# Designing a minibinder against holo-[acyl-carrier-protein] synthase

The target is holo-[acyl-carrier-protein] synthase from Rhodococcus sp. ABRD24.

Target sequence: MMSYMIGIGIDLVEVQGLKKALERTPILGPRLFGPSELDRSVESLAGCFAAKEALAKALGGGDLPWGDVEVIPLASGQPTLHLTGKVAARAHVLGVSKPHLTITHDGGFAAAIVLLEGERRGWR

Starting binder sequence: MSEEVERIIERIIEKGNAVTLSDVDELLSVLRRNGIPVYILEMSRGHIPIVVFLGDDEDVEERLEAYRRRFDEIFGN

A model of the two together, with the target as the first chain:
Amino acid sequence: MMSYMIGIGIDLVEVQGLKKALERTPILGPRLFGPSELDRSVESLAGCFAAKEALAKALGGGDLPWGDVEVIPLASGQPTLHLTGKVAARAHVLGVSKPHLTITHDGGFAAAIVLLEGERRGWR
Amino acid sequence: MSEEVERIIERIIEKGNAVTLSDVDELLSVLRRNGIPVYILEMSRGHIPIVVFLGDDEDVEERLEAYRRRFDEIFGN
Repeated sequence: MMSYMIGIGIDLVEVQGLKKALERTPILGPRLFGPSELDRSVESLAGCFAAKEALAKALGGGDLPWGDVEVIPLASGQPTLHLTGKVAARAHVLGVSKPHLTITHDGGFAAAIVLLEGERRGWR
Repeated sequence: MSEEVERIIERIIEKGNAVTLSDVDELLSVLRRNGIPVYILEMSRGHIPIVVFLGDDEDVEERLEAYRRRFDEIFGN
């Protein structure tokens, strides 16, 4: 039995574009990424950024802080989302029960898909 | 949501980290032909993000502008 789809977000990031932005603006990395993410390759960082942007769009909030989202790889290599603060609160208000995250890399781009599964009541 | 949209979403979830850019392209096509708004924003001067979001028909312009401001604050226009 399929739950309700609350939102979907997709984001595509050119790896070299992000690399140049990070080089041009030294404070950008710490603004977008937490300590656990900052040591990753620029290709992986592009995936993390794409994931955070896809999530913000799926939640319908352009003002959601990047610091409230952490992209955590499982041992299998599957990325997951850890939500805190305003982002967690927004997900709770919307009735999100399970966020799905997929990150792929190809042709100098990172793409992320976020799918928000929920159990929202349909008649209220 | 149509059966076609549900099927591709289920396939994306099942594939997980095996998803390809071709799968993303197909997802976008399926969303559009099923009447789900897909917006692609030209936002960047330091990289070229393609911004896609799914929203209801209210506040779309405000949401798109919020995402533009979000990127402008980071990347500088």

All structures and binding effects described here come from computation, and none has been measured.

## G46->P and I50->F

Binder loop residue G46 has no steady target contact, while I50, in strand 2, packs on target L12. Looking at these mutations, the predicted binding verdict is strongly unfavorable. P46 meets target V13, E14 and G17, and F50 adds I10, but the binder's helix 3 loses packing on target L32 and K57. A rigid proline or bulky ring may shift how the binder sits.

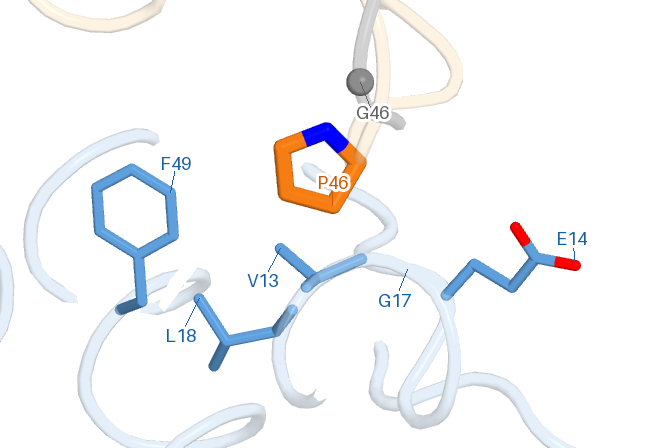
G46->P near target V13, E14 and G17, with the old side chain gray, the new one orange and target residues blue, as in all close-ups. Throughout, dashed lines are the polar contacts of just the one model drawn; the text follows the consensus of the predictions, so the two can differ.

## L21->I, I50->V, F53->T and L64->A

Binder L21, in helix 2, rests on target D106, and I50 on target L12; binder F53 and L64 make no steady contact. Applied to the running best, still the starting design, this set is predicted to disfavor binding heavily. I21 keeps its partner, and V50 trades target L12 for I10. The contacts explain little, though shrinking F53 and L64 might weaken the binder's own core.

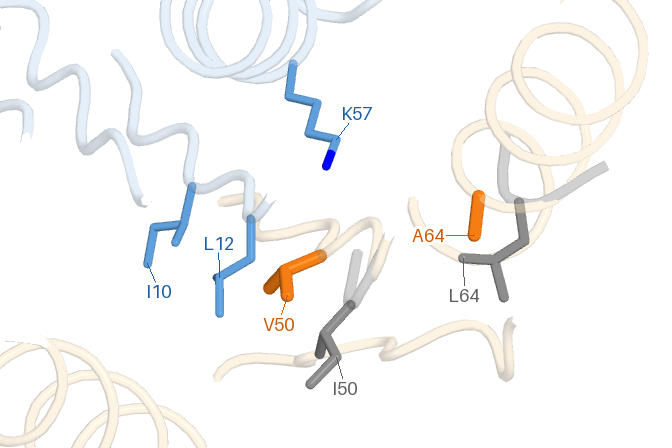
I50->V and L64->A, with target I10, L12 and K57.

## G16->Q and L31->Y

Binder loop residue G16 grazes target Q78 and T102, and L31, in helix 2, grazes target I8. Predicted affinity after these mutations: sharply reduced. No reliable binding arrangement emerges. The loop may need glycine's flexibility, or position 31 may tolerate replacement poorly.

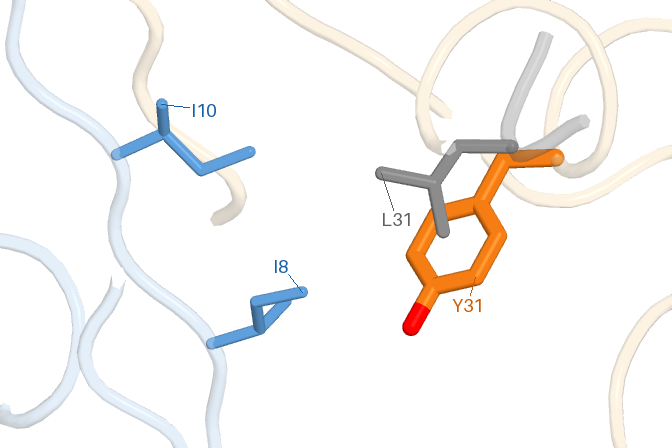
L31->Y laid onto the earlier pose, beside target I8 and I10.

## N17->D and A66->S

Binder loop residue N17 forms a backbone hydrogen bond with target Q78, and A66, in helix 3, brushes target G62. Looking at this pair, the computed binding verdict is favorable, and both mutations enter the running best. D17 only skims target Q78, P79, T102 and I103, and S66 still brushes G62. These contacts do not account for the gain.

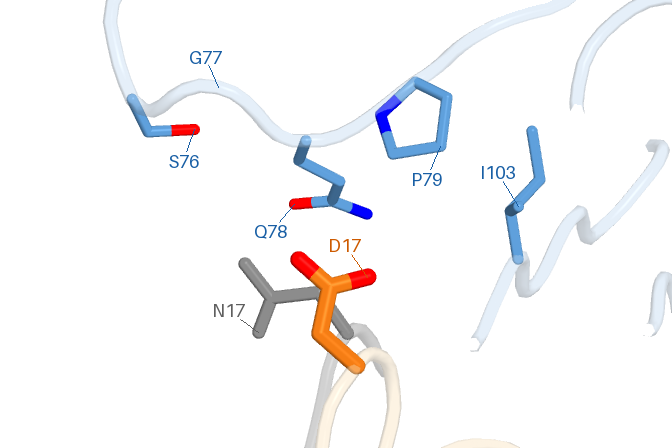
N17->D near target Q78, P79 and I103.

## E6->Y and L31->F

Binder E6, in helix 1, has no steady partner, and L31 lightly touches target I8. Applied to the running best, these mutations strongly disfavor binding in the model. Y6 finds no partner either. F31 packs on target I8, but binder V24 comes off target I113, so the ring may gain one contact by displacing helix 2.

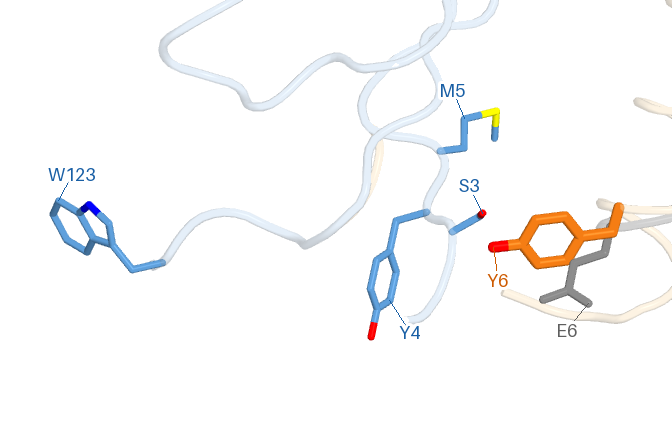
E6->Y near target S3, Y4, M5 and W123.

## S2->A and I74->V

Binder S2, at the N-terminus, makes no steady contact, while I74, in helix 3, packs on target L28, L32 and W66. Expected affinity after this pair: reduced. V74 exchanges target L28 for F49, and binder R70 loses its packing on target E53 and its hydrogen bond to G62. Helix 3 may settle less well here, though neither mutation is tested alone.

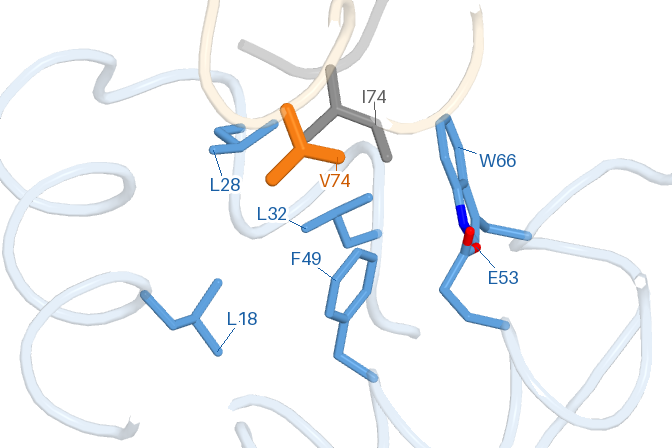
I74->V among target L28, L32, F49 and W66.

## L31->N, L54->I, R63->Y and I74->R

Binder L31 grazes target I8, and loop residue L54 covers target M5, G7 and I8. In the binder's helix 3, R63 rests on target G60, and I74 on target L28, L32 and W66. Looking at this set, the predicted verdict is strongly unfavorable, and the model cannot place the binder with confidence. Putting arginine's charge into a hydrophobic pocket is one plausible cause.

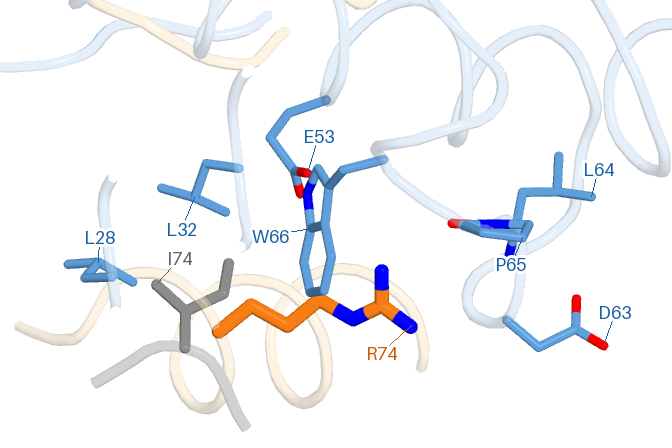
I74->R laid onto the earlier pose, near target L28, L32 and W66.

## V24->I and L27->V

In the binder's helix 2, V24 packs on target I113 and L27 just reaches target I10. Applied to the running best, the pair is expected to disfavor binding. I24 loses target I113, and both new side chains touch the target only lightly, although binder L28 gains packing on target I10. The helix probably fits the target's sheet less closely.

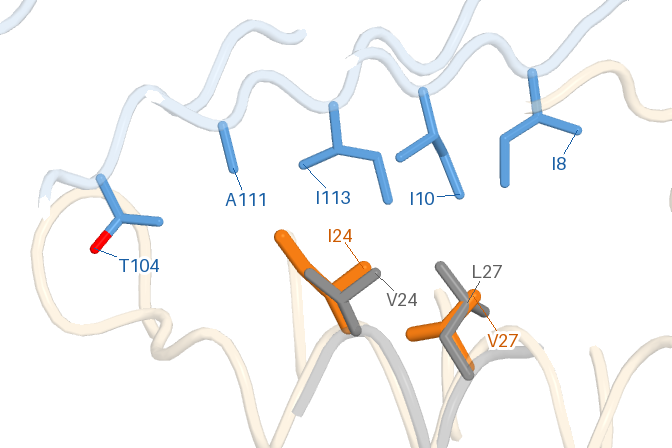
V24->I and L27->V facing target I8, I10, T104, A111 and I113.

## V19->A and V52->L

Binder loop residue V19 packs on target T102 and makes a backbone hydrogen bond with T104; binder V52, in strand 2, packs on target I8. Modelled affinity after these mutations: greatly reduced. A19 keeps the hydrogen bond but loses the packing. L52 adds target I10, while binder P49 leaves target K57. Alanine may be too short, or leucine may disturb the strand.

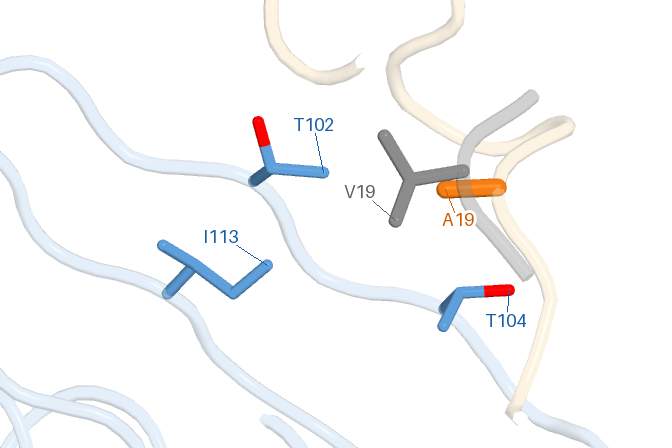
V19->A beside target T102, T104 and I113.

## E10->R, L27->F, R45->M and F71->H

Binder E10, in helix 1, and F71, in helix 3, lack steady contacts, and L27 grazes target I10. Binder loop residue R45 packs on target G17, close to the like charge of target R24. Looking at this set, the predicted verdict is favorable, and all of it joins the running best.

F27 spreads over target I8, I10 and L115, and M45 packs on target G17, K20 and A21. R10 and H71 have no steady partners. Covering the hydrophobic sheet and removing a charge repulsion are both plausible contributions, but their effects cannot be separated.

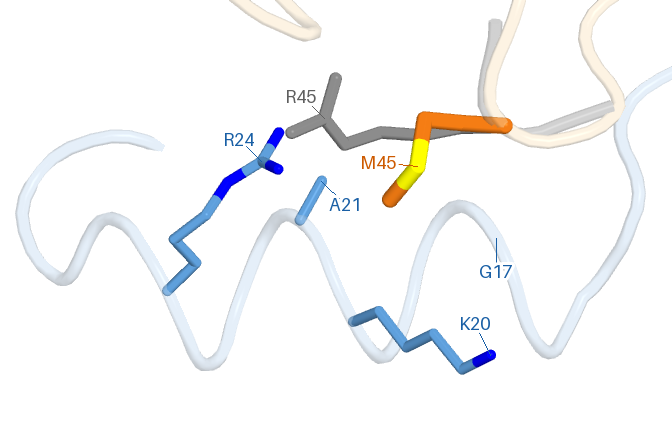
R45->M beside target G17, K20, A21 and R24.

## M45->L, H47->Y, I48->V and G76->A

Binder M45 lies on target G17, K20 and A21. In the binder's strand 2, H47 hydrogen-bonds to target D11 and packs on F49, and I48 pairs with target L12. Binder G76, near the C-terminus, brushes target R24. Applied to the running best, these mutations are predicted to disfavor binding strongly.

L45 loses target K20, Y47 adds a hydrogen bond to target E53, V48 keeps its pairing, and A76 brushes target R31. Binder F75 loses its backbone hydrogen bond to target R24. The contacts offer no clear explanation for so large a drop.

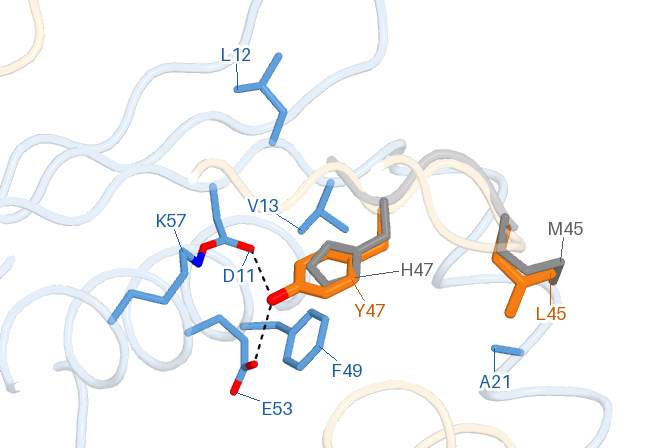
H47->Y and M45->L near target D11, A21, F49 and E53.

## D17->T, R63->I, R70->V and I74->F

Binder D17 has no steady contact at this stage, and R63 rests on target G60. Binder R70, in helix 3, forms a salt bridge with target E53, packs on W66 and hydrogen-bonds to the L64 backbone. Binder I74 sits among target L28, L32, F49 and W66. Computed affinity after this set: greatly reduced.

T17 and I63 make only glancing contacts. V70 lies on target G62 and D63, unable to replace arginine's polar interactions, and F74 shifts to target P65 and W66. Helix 3 probably loses its anchoring.

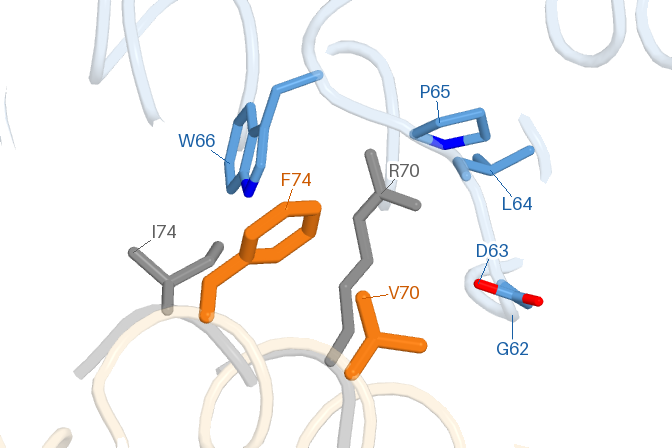
I74->F and R70->V near target G62, D63, P65 and W66.

## F27->R and Y67->H

Binder F27 covers target I8, I10 and L115. Binder Y67, in helix 3, packs on target K57 and G61 and hydrogen-bonds to the G61 backbone. Looking at this pair, the modelled verdict is strongly unfavorable, with no dependable complex. A charge on the hydrophobic sheet is likely costly, and the smaller ring at 67 may add to the loss.

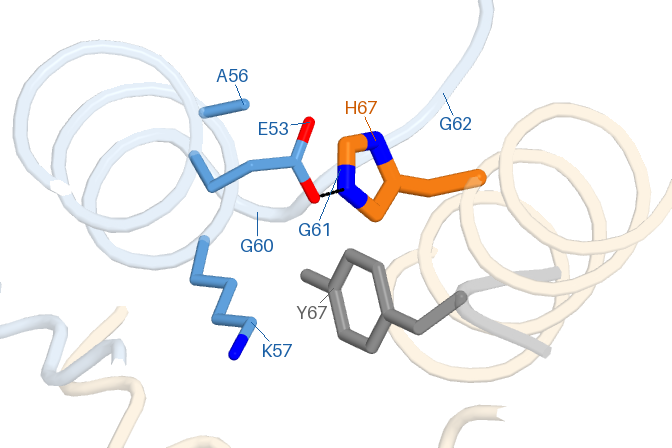
Y67->H near target E53, K57, G61 and G62.

## I9->L and I74->W

Binder I9, in helix 1, packs on target M5, and I74 occupies the pocket of target L28, L32, F49 and W66. Applied to the running best, these mutations disfavor binding in the prediction. L9 adds target L115, but binder F27 loses it. W74 gains target R31 and loses L28 and F49, suggesting that the indole is too large to seat well.

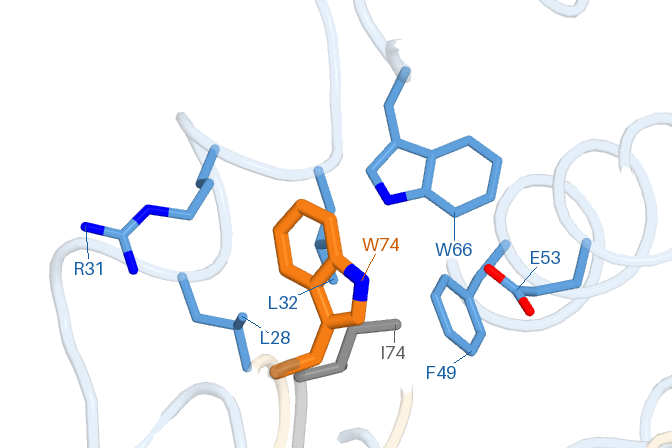
I74->W among target L28, R31, L32, F49 and W66.

## F27->A, H47->Y, I50->E and V51->S

Binder F27 lies on target I8, I10 and L115. Along the binder's strand 2, H47 contacts target D11 and F49, I50 pairs with and packs on target I10, and V51 grazes target K57. Predicted affinity after these mutations: sharply reduced. The binder's placement becomes uncertain, probably because the set strips away hydrophobic surface and puts a charge beside target I10.

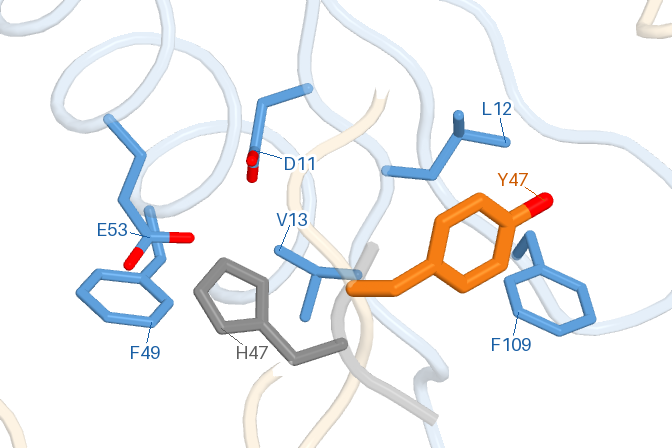
H47->Y near target D11, V13, F49 and E53.

## L28->V and I74->V

Binder L28, in helix 2, lightly touches target I10, and binder I74 packs on target L28, L32, F49 and W66. Looking at this pair, the computed verdict is favorable, and both mutations enter the running best.

V28 still grazes target I10, and V74 keeps the whole pocket. Binder V51 regains packing on target K57, and binder R70 its hydrogen bond to the target G62 backbone. I74->V fared worse alongside S2->A in an earlier background, so any benefit may depend on context, or may come from L28->V.

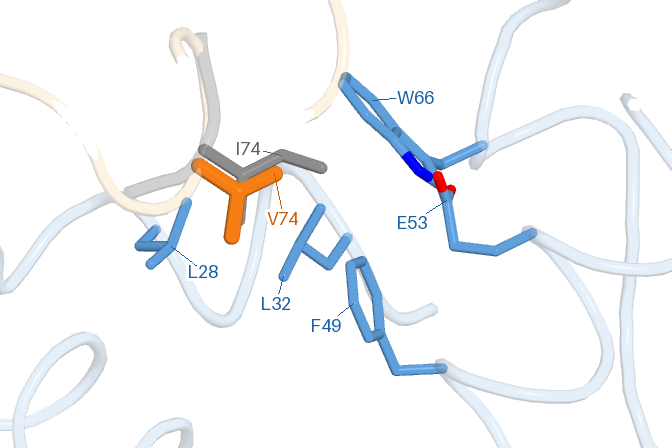
I74->V with target L28, L32, F49, E53 and W66.

## L21->F and F27->H

Binder L21 rests on target D106, and F27 now spans target I8, I10, I113 and L115. Applied to the running best, the pair is expected to disfavor binding heavily, and no trustworthy placement is found. Histidine keeps a ring but is probably too polar for this patch; the bulk of F21 may also interfere.

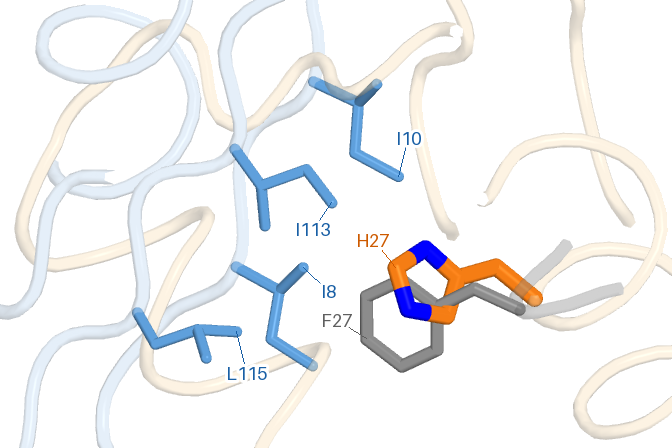
F27->H laid onto the earlier pose, facing target I8, I10, I113 and L115.

## The overall best design

The best design carries E10->R, N17->D, L27->F, L28->V, R45->M, A66->S, F71->H and I74->V. It is predicted to bind far better than the start, with a confidently modelled interface.

Final binder sequence: MSEEVERIIRRIIEKGDAVTLSDVDEFVSVLRRNGIPVYILEMSMGHIPIVVFLGDDEDVEERLESYRRRHDEVFGN

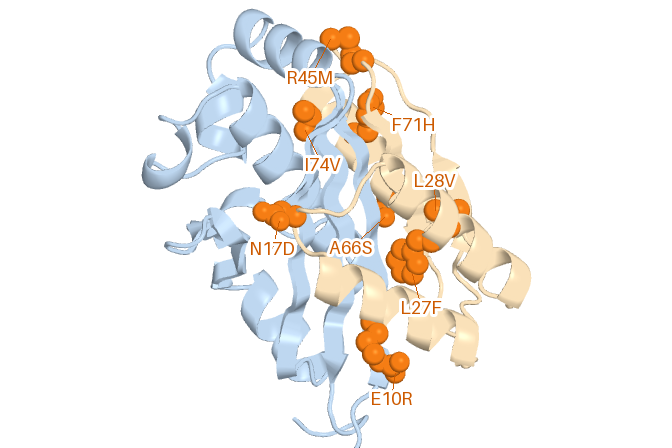
The final complex, with the target pale blue, the binder pale orange and side chains that differ from the start as orange spheres.

## What this target wants from a binder

The predictions favor a binder that extends the target's sheet, with binder G46, I48 and I50 pairing backbone to backbone with target E14, L12 and I10. Binder H47 adds a hydrogen bond to target D11, and uncharged M45 suits the helix near target R24.

The sheet's face calls for hydrophobic side chains. Binder F27 covers target I8, I10, I113 and L115, supported by binder I9, I12, I13, V19, V24, V52 and L54. On helix 3, the favored arrangement has Y67 against target K57, R70 salt-bridged to target E53, a compact valine or isoleucine at 74 beside target W66, and F75 on target L18, A21 and F49.

The predictions argue against small or polar residues at binder position 27, aromatic or charged ones at 74, and the loss of R70. Designs replacing binder L31, H47 or I50 also fare poorly. Every mutation was tested alongside others, so these preferences remain inferences, and an added contact alone is a poor guide to predicted binding.